Client: The target is HutD protein from Paracoccaceae: MRILGCSDYREMPWANGKGVTVELAKAMRHGRLLWRLSMAVVAEDGPFSIFPDIERNLTVLDGAGFRLLGEAIDLDCQPLRPVAFAGDIPVSAVIYGGVSTDFNVMTDRALPLPEVAVSSGQLAAGGLLAMFALDKAVVNDAAVEPYGLALVEGAAQVIGRVLAVRLFV

The starting minibinder is: MKIYTASSDEEDYDDIVAYMERMIEELLKMIAEAKASGGPSAEAYAAYLIEQTEYEIDLFIEFLEDGDEELFNAFFSLFGN

The two are predicted to dock like this:
């Protein structure tokens, strides 16, 4: 089990100056990105980057949220309601009212889609559990700070509220 | 599979190079497919891809010269979320 806090994360300002991404963790295999967990601060309307062969799952953590628009996509990104979309299509955020922070799961399209939900209590074993603490939490008797991450191979017991991501790797 | 974080793990140079090359190759393929489709929507999409791809090529060349891990990280946060 690995426990991460905000001091373990990598902050990456966008080239266009309109926001910031905070990468929590990622997994690579033979030059392929298998999965990536990140947060983004979306301060202005703007396009998303294109990630070939990536499936995305996005959850607004804080703020009013935003509309995610593309030719065949119109998603209402509300707090704590995960949405899924292809990472290699052109989409743009249209903010509802002010800055939002979102949580992103990227997975290689060859993998089964991740399961993403707000959860607590007993989580069954299967794949890799990435549990993002929405508030202070305890995962398998280990403390996780707010916005901290616990990575567990196996079952987990959660006290508190987490965004639970099950990755099939 | 290697799990990377900012504080605890160094990324493998060969994995980084392979990823950047494949990313650029796939974007170039997507540009060609968009141009072949034609029409205003496909042209707008191709233009969007070209802008990202040119920026990523510049980052890749600079990374091959310097090996700066921050250039690799820029591949994940180019023009937006």

Consultant: All the structures and binding effects here are computed, not measured.

Client: Take Y48L+F79T. The binder's Y48 rests on target P47 and I50 and hydrogen-bonds to the F48 backbone, while its F79 backbone bonds to target N16 and S49. What happens?

Consultant: The predicted effect is neutral, so the starting design remains the incumbent. L48 has no lasting contact, and T79 keeps only the S49 bond. Apparently neither aromatic ring is indispensable.

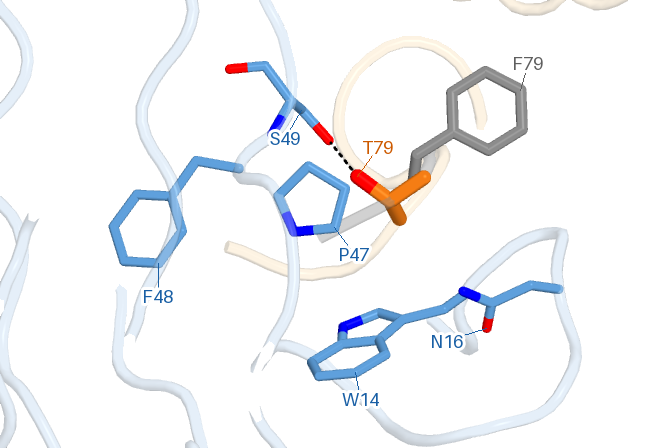
F79T near target N16 and S49, with the old side chain gray, the new one orange and target residues blue. Dashes in these pictures mark polar contacts in a single prediction; the text follows the consensus of the predictions, so the two can differ.

Client: And Y48R alone, replacing that same tyrosine beside target P47, F48 and I50?

Consultant: This candidate is expected to be a stronger binder and becomes the incumbent. R48 keeps the bond to the target's F48 backbone but loses the ring's packing. Arginine suits a backbone carbonyl, though the contacts don't explain the gain.

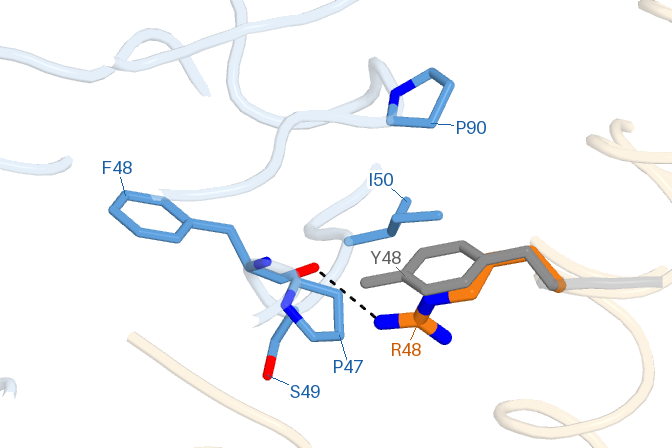
Y48R near target P47, F48 and I50.

Client: What about A18V+F79W? Binder A18 grazes target G31, and F79 lies against A15 besides making its backbone bonds.

Consultant: The predicted effect is negative. V18 packs against G31, while W79 shifts onto target N16, P47 and S49, losing the A15 contact and N16 bond. Tryptophan may be too bulky, but neither substitution is isolated.

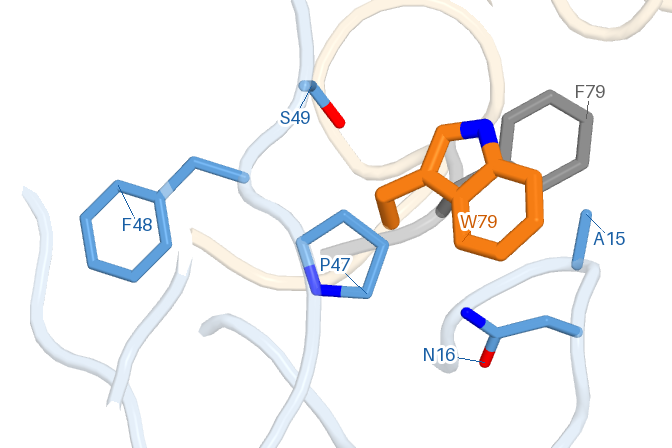
F79W near target A15, N16, P47 and S49.

Client: Consider E26A+Y45S+R48F. Binder E26 touches target P52 near the like-charged D53, Y45 touches P90 and bonds to the D88 backbone, and R48 bonds to F48.

Consultant: Predicted binding is essentially unchanged. A26 keeps P52 without the repulsion, S45 hardly reaches P90, and binder F48 trades the hydrogen bond for packing against P47 and I50. Gains and losses may cancel.

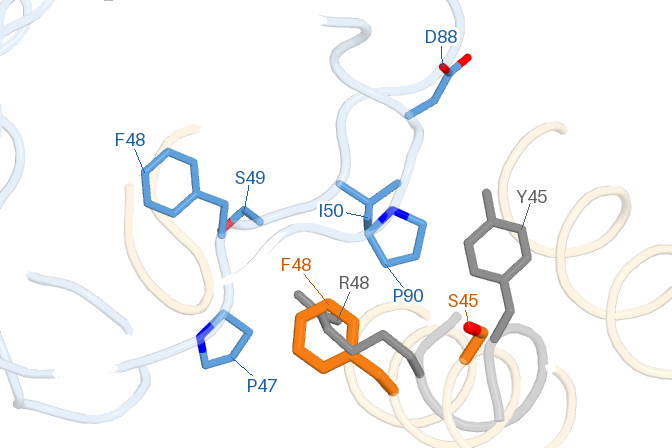
R48F+Y45S near target P47, I50, D88 and P90.

Client: How does S7N+M23E fare? Binder S7 brushes target D8, and M23 sits against P52.

Consultant: The predicted effect is positive, making this the incumbent. N7 hydrogen-bonds to D8, and E23 still touches P52. Asparagine's longer reach toward the acid could help, although either substitution might be responsible.

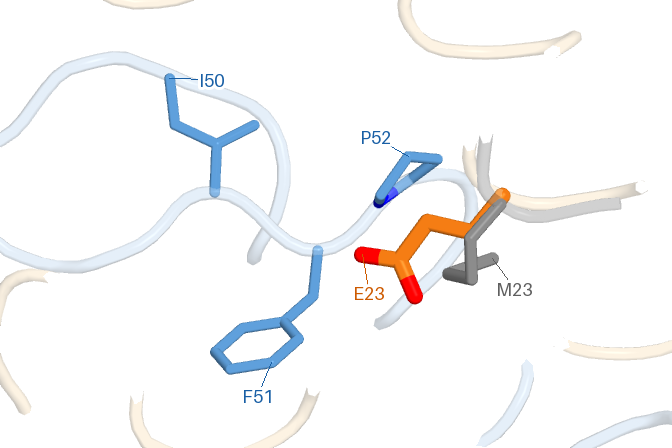
M23E near target I50, F51 and P52.

Client: Now M1F+S77D? Binder M1 nestles against target A27, L34 and V169. S77 touches M12 and bonds to the P13 backbone.

Consultant: A weaker binder is expected. F1 keeps those contacts and adds target R29. D77 turns to target T21 and forms a salt bridge with R36, while binder F76 loses its backbone bond to R36. That rearrangement is the likelier cost.

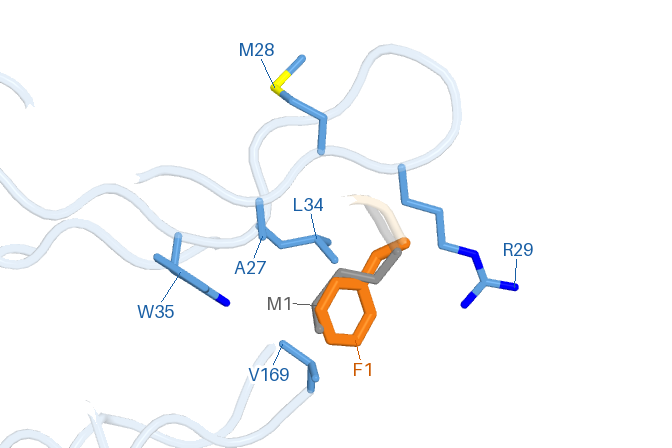
M1F near target A27, R29, L34 and V169.

Client: What of F76L+S77D+F79G? Binder F76 packs against target K26, L33 and R36, S77 holds M12 and P13, and F79 meets A15, N16 and S49.

Consultant: The predicted effect is strongly negative. L76 retains only K26, D77 bonds to T21, and G79 scarcely reaches W14 and A15. Binder L78 and G80 lose backbone bonds to A15 and S49 respectively. Together, the substitutions seem to unseat the binder's tail.

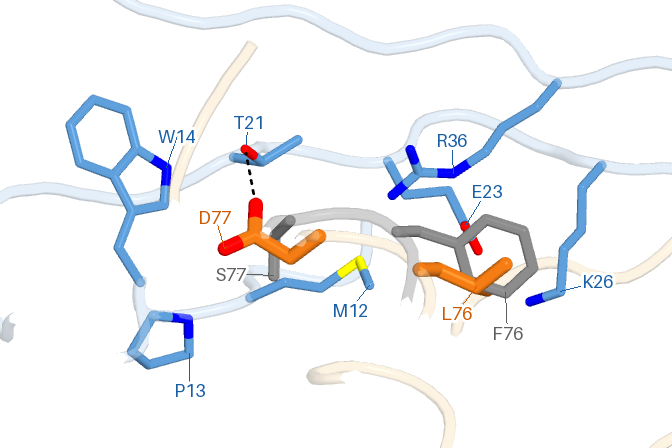
F76L+S77D near target M12, T21, K26 and R36.

Client: Then N73E, where the binder's asparagine lies against target R10 and M12?

Consultant: It is expected to be a weaker binder. E73 gains a salt bridge with R10, but binder F76 and N81 lose backbone bonds to target R36 and S49, and S77 leaves M12. The charge pair may pull the tail out of position.

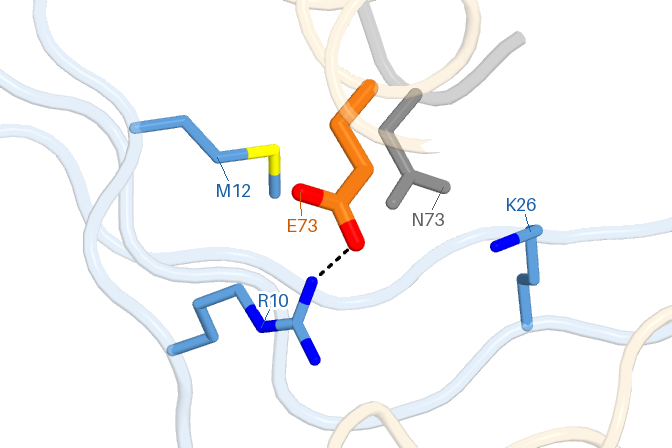
N73E near target R10, M12 and K26.

Client: And D9P+E11P+E70D? Binder D9 and E70 have no persistent target contacts, and E11 forms a salt bridge with target K26.

Consultant: A stronger binder is expected, and it takes over as incumbent. P9 and D70 make no lasting contact, and P11 just brushes target M28. Binder E10 now pairs with target R10, I3 reaches L151, and M30 reaches D88. The prolines may stiffen the loop favorably, but no substitution can be credited alone.

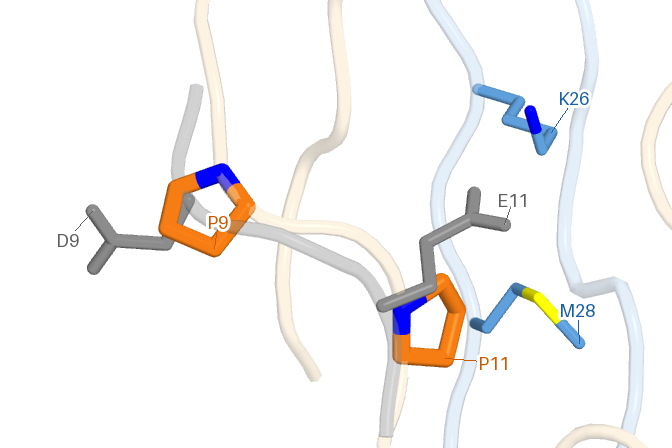
E11P+D9P near target K26 and M28.

Client: What does L49I+F79G do? Binder L49 packs against target I50, and F79 against A15, with backbone bonds to N16 and S49.

Consultant: Here the predicted effect is negative. I49 barely reaches I50, G79 keeps only the N16 bond, and binder N81 loses target W14. Glycine may loosen the tail, and isoleucine may fit less well.

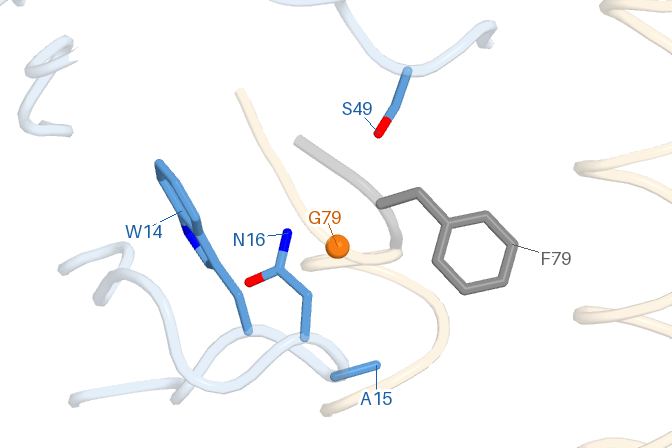
F79G near target W14, A15, N16 and S49.

Client: How about M1F+A18I, with binder M1 against target A27, L34 and V169, and A18 grazing G31?

Consultant: The predicted effect is negligible, so the incumbent stays. F1 adds target R29 and I18 packs against G31. Both sites seem to accept larger hydrophobic groups without rewarding them.

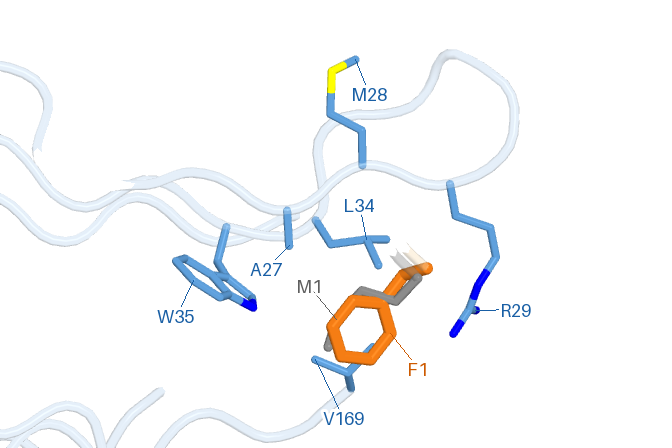
M1F beside target A27, R29, L34 and V169.

Client: Take E54D+S77D+L78A. Binder E54 has no steady partner. S77 touches target M12 and bonds to the P13 and A15 backbones. L78 also bonds to A15 and packs against S49 and F51.

Consultant: This candidate is expected to be a weaker binder. D54 remains uninvolved, A78 keeps the bond but loses the packing, and D77 again turns to target T21 and R36. Either tail substitution could contribute.

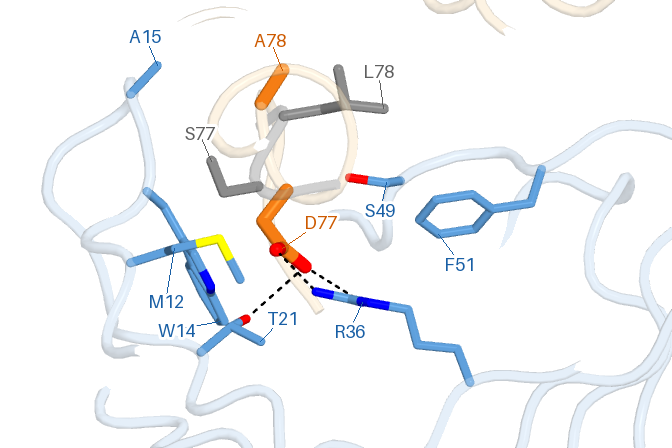
S77D+L78A near target A15, T21, R36, S49 and F51.

Client: And S77D alone, replacing the serine that holds target M12, P13 and A15?

Consultant: Its predicted effect is negative. D77 abandons all three for T21 and a salt bridge with R36, while binder F76 loses target L33 and its bond to R36. Aspartate alone is enough to hurt, probably by drawing the tail away from serine's snug fit.

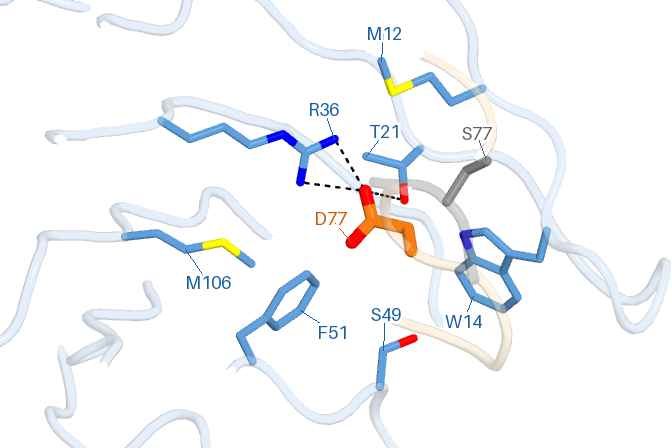
S77D near target M12, T21 and R36.

Client: What about M1F+N73L+F76L? Binder M1 touches target A27, L34 and V169, N73 touches R10, and F76 touches M12, K26, L33 and R36.

Consultant: It is expected to bind about as well as the incumbent. F1 adds target R29, L73 adds M12 and E23, and L76 keeps K26 and R36, including the backbone bond. Binder A6 and N7 lose their bonds to D8, with A6 moving to L24. Leucine at 76 seems tolerable in this company, perhaps offset by L73's packing.

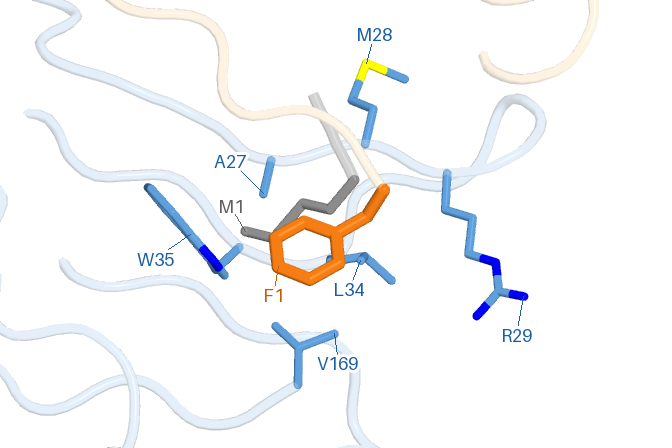
M1F close to target A27, R29, L34 and V169.

Client: Now T5E, where the binder's threonine rests on target L4?

Consultant: The predicted effect is negative. E5 keeps L4 and forms a salt bridge with target R2, while binder D15 loses H30. The contacts offer no clear explanation.

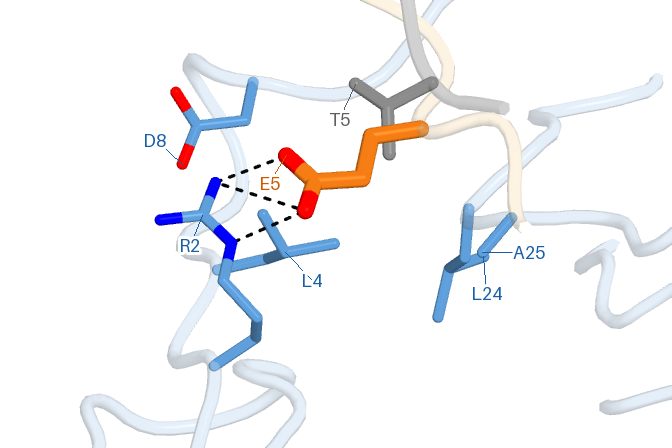
T5E near target R2 and L4.

Client: And M30Q? That binder methionine packs against target P52 and D88.

Consultant: No real change in binding is predicted. Q30 only skims target I50, P52 and D88, while binder R48 gains P90 and a bond to the V91 backbone, possibly compensating.

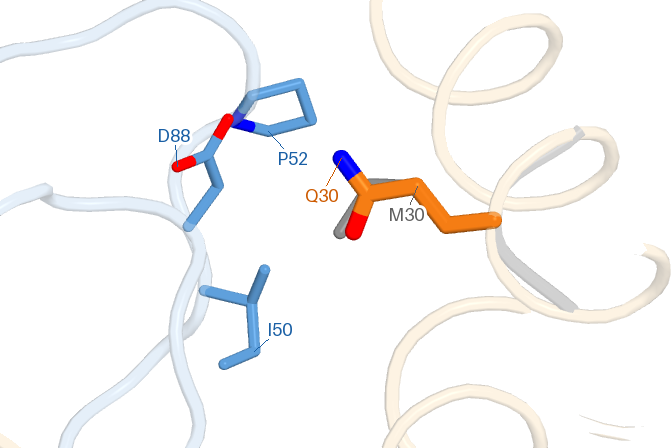
M30Q near target I50, P52 and D88.

Client: Which design comes out best?

Consultant: The incumbent carrying Y48R, S7N+M23E and D9P+E11P+E70D. It is expected to be a much stronger binder than the start, with a confidently predicted interface: MKIYTANSPEPDYDDIVAYMEREIEELLKMIAEAKASGGPSAEAYAARLIEQTEYEIDLFIEFLEDGDEDLFNAFFSLFGN

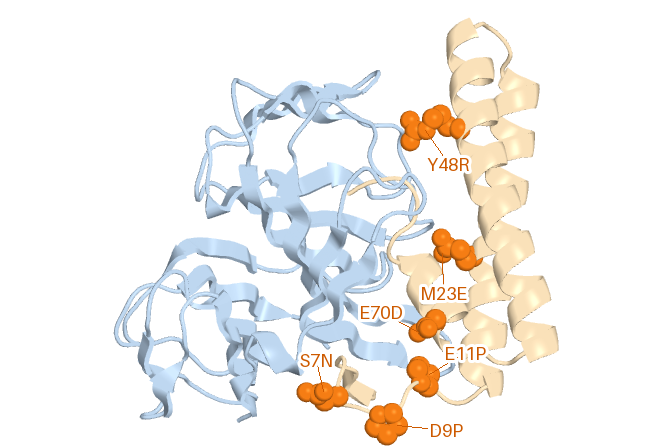
The final complex, with the target pale blue, the binder pale orange and changed side chains as orange spheres.

Client: So what does this target want?

Consultant: The predictions favor preserving two anchors. At the binder's start, K2 and Y4 pair through their backbones with target M28 and K26, with hydrophobic M1 and I3 alongside. At the tail, residues 76 to 80 bond to target R36, A15, N16 and S49, and N81 bonds to R56, D102 and N104. This stretch suits serine at 77 and hydrophobic side chains at 76 and 78. Phenylalanine works at 79, and threonine appears tolerated.

Between the anchors, the binder's helices cover target I50 and P52, with arginine preferred to tyrosine at 48. Asparagine at 7, glutamate at 23 and prolines at 9 and 11 are favored only as parts of combinations.

The predictions argue against acids at binder positions 5, 73 and 77, despite their new salt bridges, and more tentatively against glycine or tryptophan at 79.